User: The target is an exo-alpha-sialidase from an unclassified Paenibacillus, possibly just one domain of it, and the binder is an 86-residue minibinder.

Target: MYATWNDARAGYTDVLLSESPDGLLWSDPISITGAPPGTQNFFPSITVSPFAGTIRVIYYSNRIDGFLLDVFVAESFDGGASFSNRRITTTSFNPNGNSPVPTVLIGDYITAATFAPDNLAAVWMATTPPTGKLDVYYGT

Starting design: MERTYTLQDGDQLTVELEGDSADELQAAPPPLRDPDTGDRTVFVIVQDRFGAQLTYFQALFDADEPVQEREFEYEDVTITVRLRRR

Predicted complex (target, then binder):
């Protein structure tokens, strides 16, 4: 079993992961994003491959721009011993769209799933330039 | 409970939880600063003790205001988010 969550104890928001074989004892949390200190990384969604055991966590991050957001995936091919991160989005997006008042909610509509033989299906909400409208996006 | 985060430009973000159930919650408030306007978008992610997300709120803080405050309610807990410009 794996748990992922947002952690702000370091003065910026990161994504942590813990593992439990039985749901009772949990390993010490580790950071999986590898993102520079001071970047914001949040709203994680986890999928574990039933085919290869690959652990994948997708999350929003401002690590490319500092303000604009991207979606990244943290991947482990070694049972959680190490993680590599790659950008799923090709264009960073504005979390507020075109509005100075936040009327666009990207929230918890981010989801990862795994399909055979060991592939990611990622779905997320993001704003679409130039209109700033909220749309559903898909990536691998 | 109260935590203050010093942001990279010297601004301070304070998150305070008050209420009977406040000790059962934690907040993760990622702030995002727009370099063009100086405004900050803050997602206020509310989690239980185990990190499970319960709800979230979103606030925009104007660059022109020296001290700003937003208040949110989750069950019996009041969550106050304050930005103080340096």

What is the site like?

Reply: It is mostly loops. The target's F42, F43, F67, L69, P95 and I106 offer hydrophobic surface, with polar N6, Q40, N96 and D108 around them. The binder meets it with several strands and nearby loops. All structures and binding effects here, however plausible, are predicted rather than measured.

User: Each mutant builds on the running best, initially the starting design. What does D34Y do to the binder?

Reply: It brings a large predicted loss. The binder's D34 rests against the target's F67, whereas the tyrosine mutant has no reliable docked arrangement. A ring might seem a natural partner for phenylalanine, but there may be too little room for one.

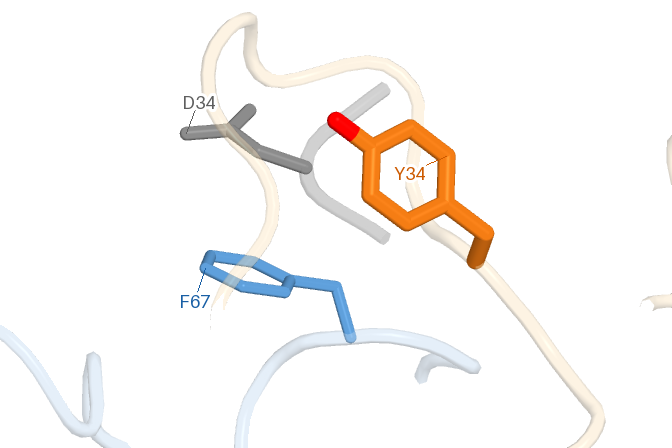
D34Y beside the target's F67, overlaid on the earlier pose, with the old side chain gray, the new one orange and target residues blue. Here and below, any dashes link polar atoms that lie close in one sampled model; the discussion ignores those that don't recur across predictions.

User: What about P31S with Y56F?

Reply: This mutant ranks far higher and becomes the running best. The binder's P31 lay against the target's Q40, which serine only grazes. F56 keeps tyrosine's contacts with the target's F43, G107 and D108 and adds L105, while the binder's Q53 gains a hydrogen bond to D108. Dropping the hydroxyl may suit this partly hydrophobic patch, though either mutation could be responsible.

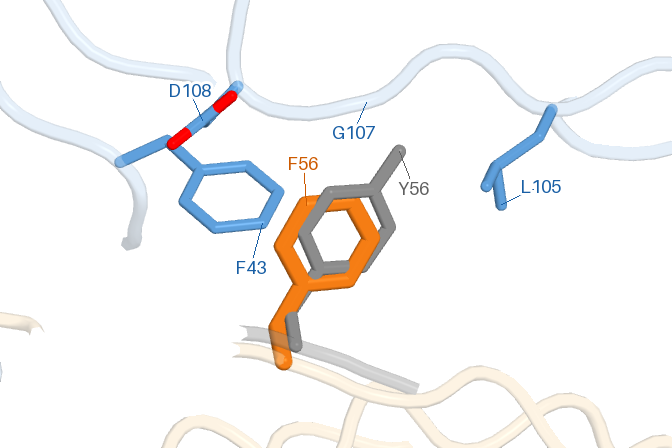
Y56F with the target's F43, L105, G107 and D108.

User: How does I45M fare?

Reply: It ranks lower. Methionine touches the same target residues as isoleucine, N6, F42 and F43, but hydrogen bonds disappear between the binder's Q47 and the target's N6, and between the binder's Q53 and the target's D108. Isoleucine's compact, branched shape suits a strand and may help keep those neighbors in place.

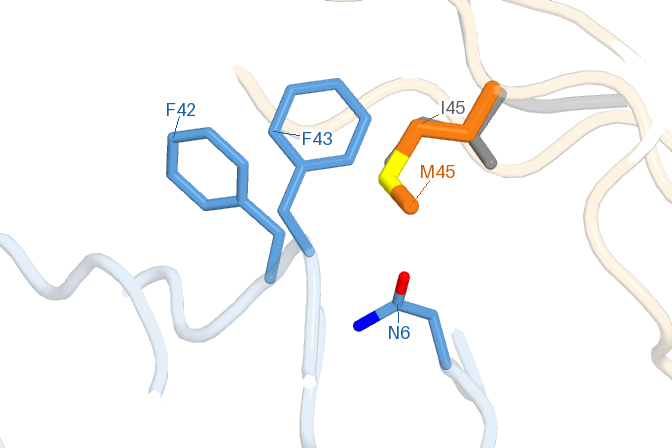
I45M with the target's N6, F42 and F43.

User: And P66E?

Reply: That is a predicted gain, so E66 joins the running best. Neither proline nor glutamate at this binder loop position touches the target consistently, and the contacts leave the result unexplained.

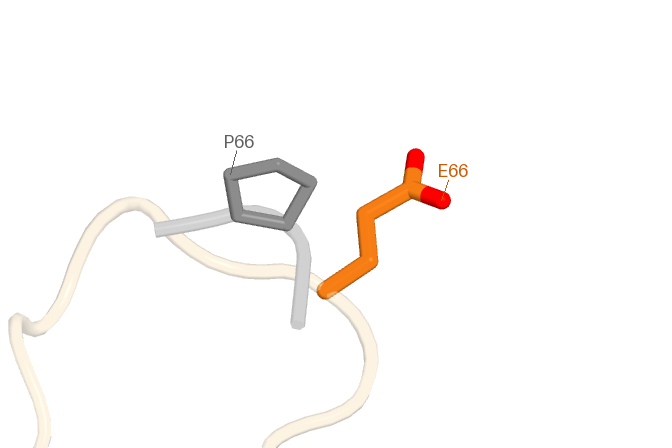
P66E, with no target residue near enough to draw.

User: What happens with S31V and Q53T?

Reply: The pair ranks lower. The binder's V31 gains a backbone hydrogen bond to the target's Q40. However, Q53 lay against the target's F43 and hydrogen-bonded to D108, while threonine only brushes N6 and F43. The shorter side chain probably cannot reach D108, although the binder's R3 and Q8 also lose contacts and the cause is not isolated.

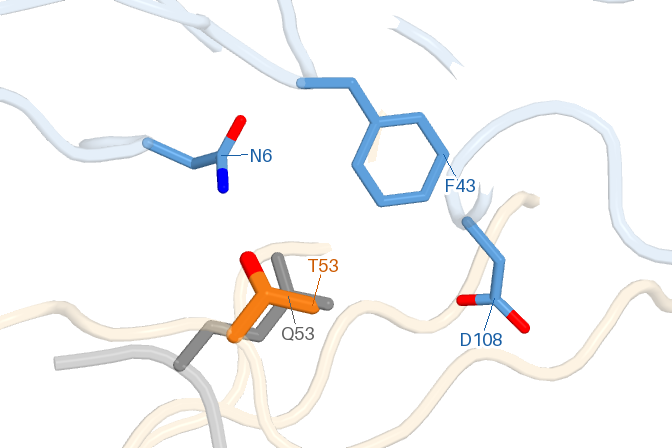
Q53T with the target's N6, F43 and D108.

User: What do P29L and F56G do together?

Reply: The predicted loss is large, with no dependable model of the complex. The binder's P29 only skimmed the target's A8 and T13, whereas F56 covered F43, G107 and D108. Glycine removes that ring and tends to destabilize strands, making it the likelier cause, but replacing a loop proline could matter too.

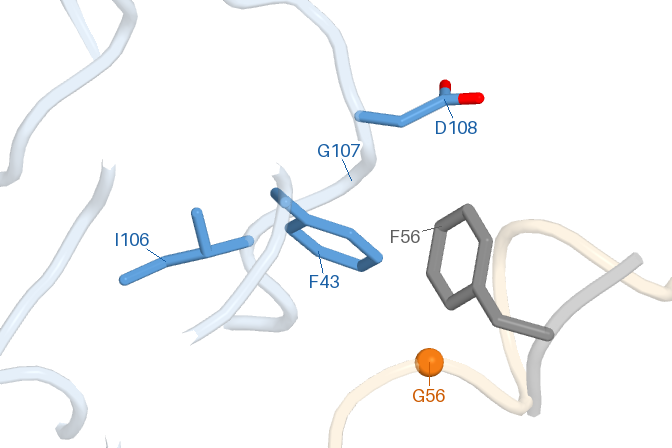
F56G with the target's F43, I106, G107 and D108.

User: How about L32P with Q58V?

Reply: It ranks far lower, and its placement on the target is uncertain. The binder's L32 nestled among the target's Q40, N62, F67, L69 and P95, and its Q58 touched L105. Proline lacks leucine's reach and the backbone NH used in strand pairing, while valine gives up a polar amide. Either could contribute.

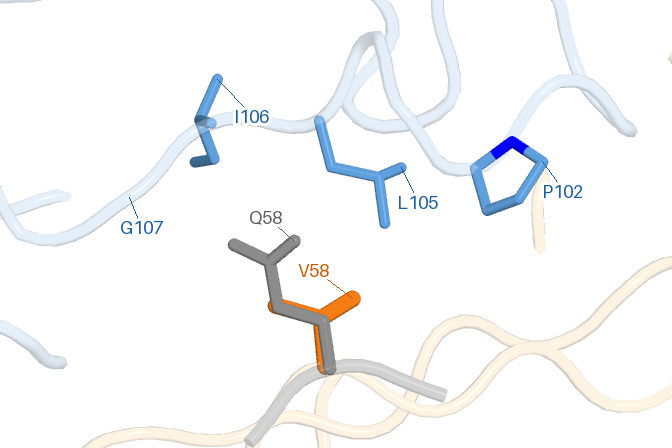
Q58V overlaid on the earlier pose, with the target's P102, L105, I106 and G107.

User: What about R33N and F56Y?

Reply: Together they give a large predicted loss and no trustworthy pose. The binder's R33 made only glancing contact with the target's F67, while F56 sat against F43, G107 and D108. Restoring the hydroxyl may be unfavorable, but the starting design docks with tyrosine there, so R33N or the combination may matter.

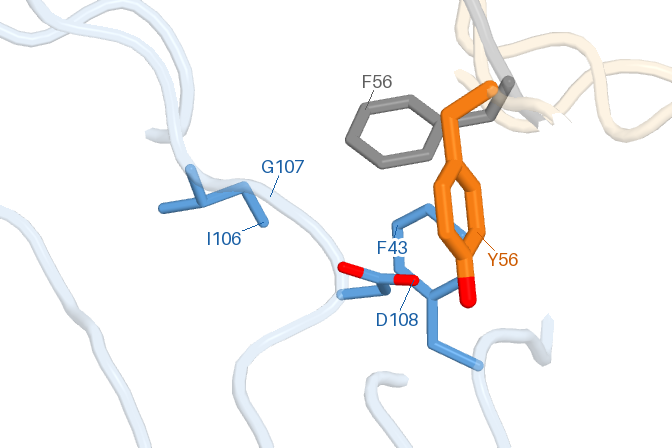
F56Y overlaid on the earlier pose, with the target's F43, I106, G107 and D108.

User: How does the binder do with F43Y and Q47L?

Reply: This mutant ranks far lower. As tyrosine, binder position 43 keeps the target's F42 and I106 but loses the target's F43. The binder's Q47 hydrogen-bonded to both the backbone and side chain of the target's N6, which leucine cannot do and now scarcely reaches. The binder's I45 also loses N6 and F42. Adding polarity to a hydrophobic patch and removing it beside an amide may both be costly.

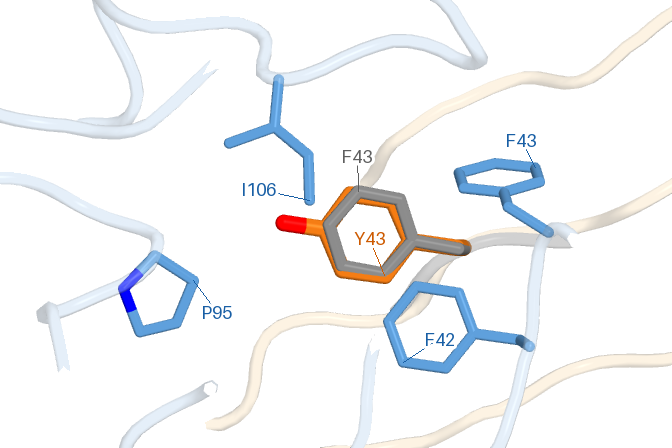
F43Y with the target's F42, F43, P95 and I106.

User: And I45L with F56I?

Reply: A large predicted loss follows. Binder position 45 keeps the target's N6 and F43 but lets go of F42. I56 still touches the target's F43, G107 and D108, though without a flat aromatic face. The binder's R3, Y5 and Q8 lose contacts too. Both replacements are hydrophobic, which suggests that shape matters at one or both positions.

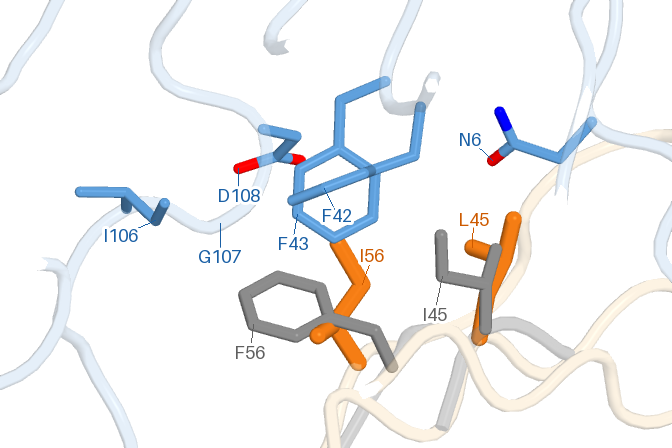
F56I and I45L with the target's N6, F42, F43, I106, G107 and D108.

User: What comes of T6D and R40W?

Reply: The mutant ranks higher, and both mutations enter the running best. Neither binder strand position has a lasting target contact before or after, and the binder's Q8 actually loses the target's P37 and G38. The pair makes the binder more negatively charged, but the contacts do not account for the gain.

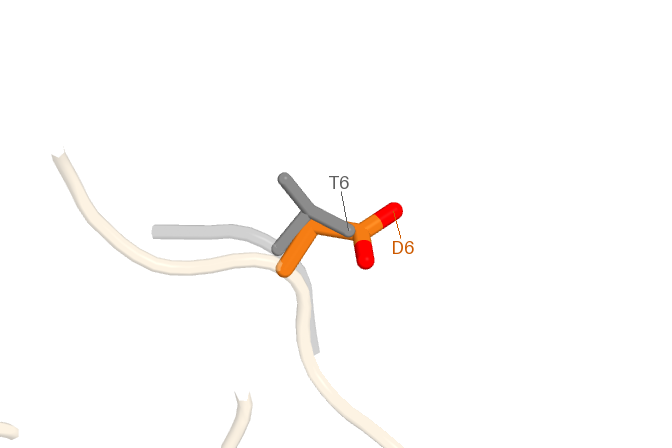
T6D, with no target residue close enough to show.

User: What about P30V and S31T?

Reply: The ranking is essentially unchanged, so the running best stays. Like proline, the binder's V30 lies against the target's T13, Q40 and F42. T31 hydrogen-bonds to Q40, which serine hardly touched, and the binder's P29 gains a backbone hydrogen bond to T13. Meanwhile, the binder's F43 loses the target's F43, so the changes may cancel.

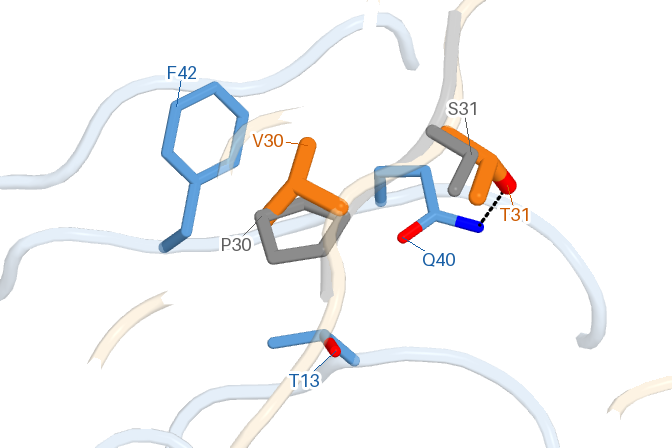
P30V and S31T with the target's T13, Q40 and F42.

User: How do A27S and I45T fare?

Reply: They rank far lower. Binder position 27 goes from grazing the target's A8 to grazing N6, D7 and A8. Position 45 gives up its packing against the target's N6, F42 and F43 for a faint touch on F43, and the binder's R3 loses A8 and R9. Threonine is branched like isoleucine but smaller and polar, so it plausibly fills this spot poorly, though A27S may contribute.

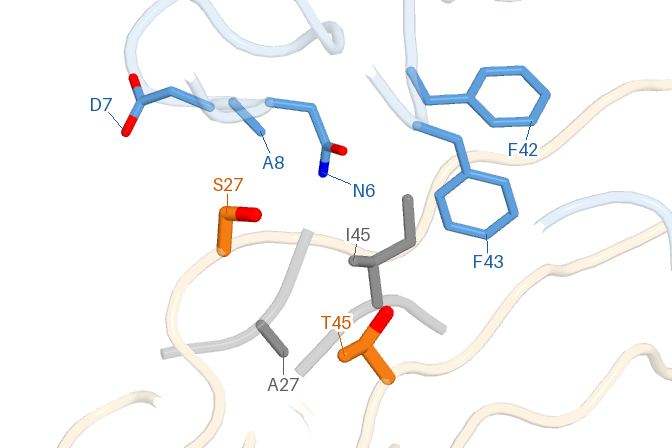
I45T and A27S with the target's N6, D7, A8, F42 and F43.

User: What is the effect of L32I with Q47H?

Reply: It is a predicted loss. The binder's I32 trades the target's N62 for F42 while keeping Q40, F67, L69 and P95. H47 retains a hydrogen bond to the side chain of the target's N6 but loses the one to its backbone. The binder's T41 also parts from the target's N96. Glutamine's flexible amide may suit N6 better, although the two mutations cannot be separated.

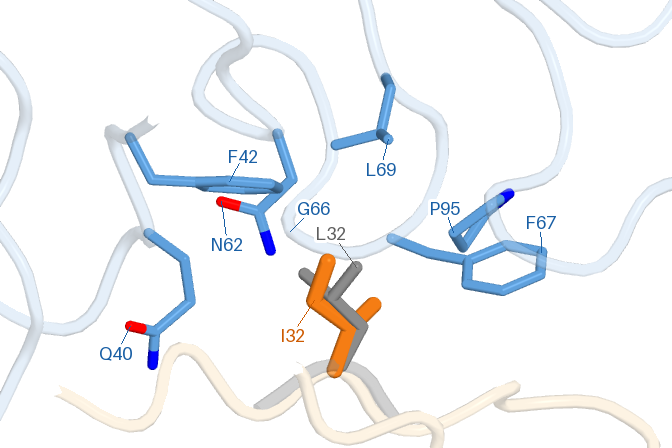
L32I with the target's Q40, F42, N62, G66, F67, L69 and P95.

User: And D34K with F56A?

Reply: This pair ranks far lower and yields no credible docking. The binder's D34 touched the target's F67, and F56 spanned F43, L105, G107 and D108. Lysine reverses the charge and lengthens the side chain, while alanine removes the ring. Other mutants at both positions also fare badly, so either is a plausible cause.

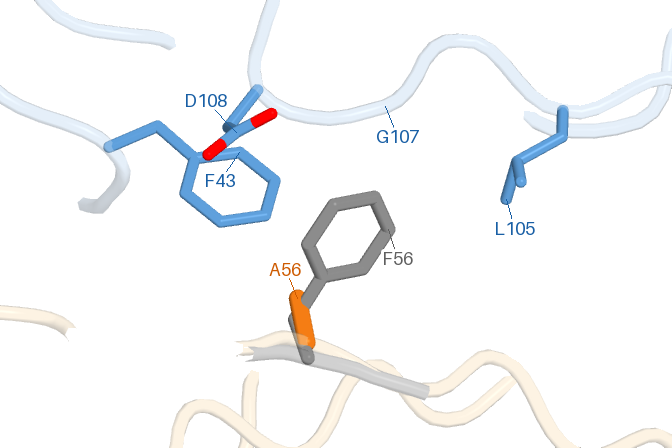
F56A overlaid on the earlier pose, with the target's F43, L105, G107 and D108.

User: What do A28R and L60M do?

Reply: The result is a predicted loss. The binder's A28 touched the target's N6, while arginine hydrogen-bonds to the N6 backbone and also reaches D7 and A8. Binder position 60 shifts from the target's P102 to N96 and P100. The added contacts do not explain the drop, though holding two more flexible side chains still could carry a cost.

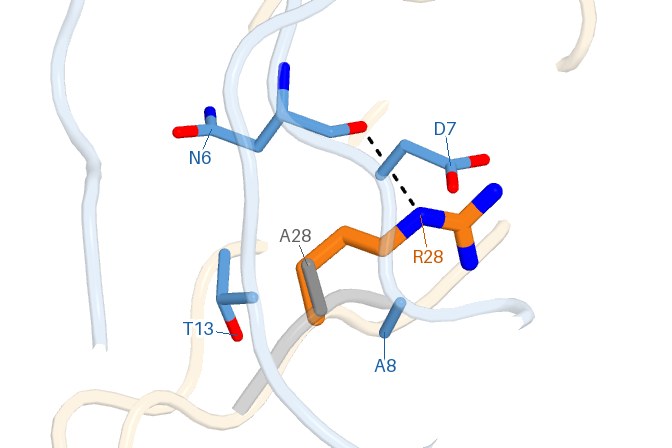
A28R with the target's N6, D7, A8 and T13.

User: How about F43W and I45H?

Reply: This mutant ranks lower. The binder's W43 keeps the target's F42, F43, P95 and I106 and adds a hydrogen bond to the I106 backbone. H45 keeps the target's N6, F42 and F43 and hydrogen-bonds to N6. Yet the binder's Q53 loses the target's F43 and D108, and its T41 no longer packs against N96. The bulkier rings may displace their neighbors.

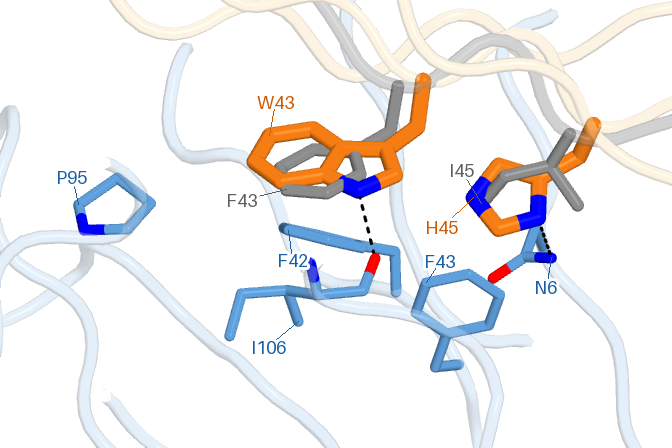
F43W and I45H with the target's N6, F42, F43, P95 and I106.

User: Which design is best overall, and what does this target want?

Reply: The best carries T6D, P31S, R40W, Y56F and P66E. It ranks far higher than the start, with a confidently predicted interface.

Final design: MERTYDLQDGDQLTVELEGDSADELQAAPPSLRDPDTGDWTVFVIVQDRFGAQLTFFQALFDADEEVQEREFEYEDVTITVRLRRR

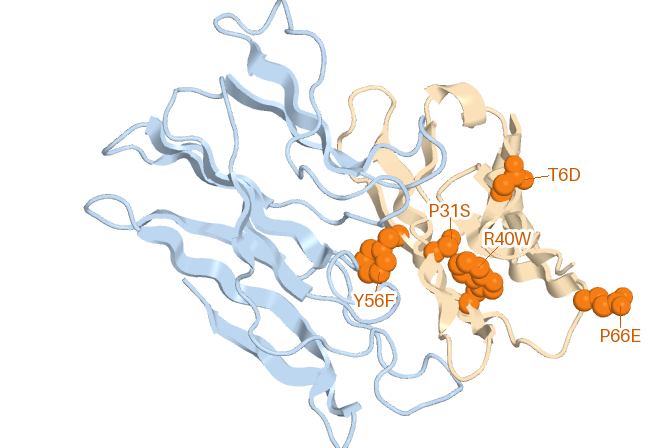
The whole final complex, with the target pale blue, the binder pale orange and side chains that differ from the start as orange spheres.

The predictions favor a closely fitted hydrophobic center. That means leucine at binder position 32 beside the target's F67, L69 and P95, phenylalanine at 43 against F42, F43 and I106, isoleucine at 45 against N6, F42 and F43, and phenylalanine at 56 over F43, L105, G107 and D108. Around it they favor hydrogen-bonding side chains of the right reach: the binder's Q47 to the target's N6, Q53 to D108, and T41 and Q58 to N96. The binder's R3 also bonds to the backbone of the target's A8 and R9.

Binder positions 30 and 31 appear more tolerant, and D6, W40 and E66 are worth keeping despite having no steady target contact. The predictions argue against tyrosine at 34, methionine at 45 and, less certainly because the mutations come in pairs, other replacements at those positions, proline at 32, losing the ring at 56 or losing the amides at 47 and 53. They also discourage adding a hydrogen bond at the expense of the surrounding fit.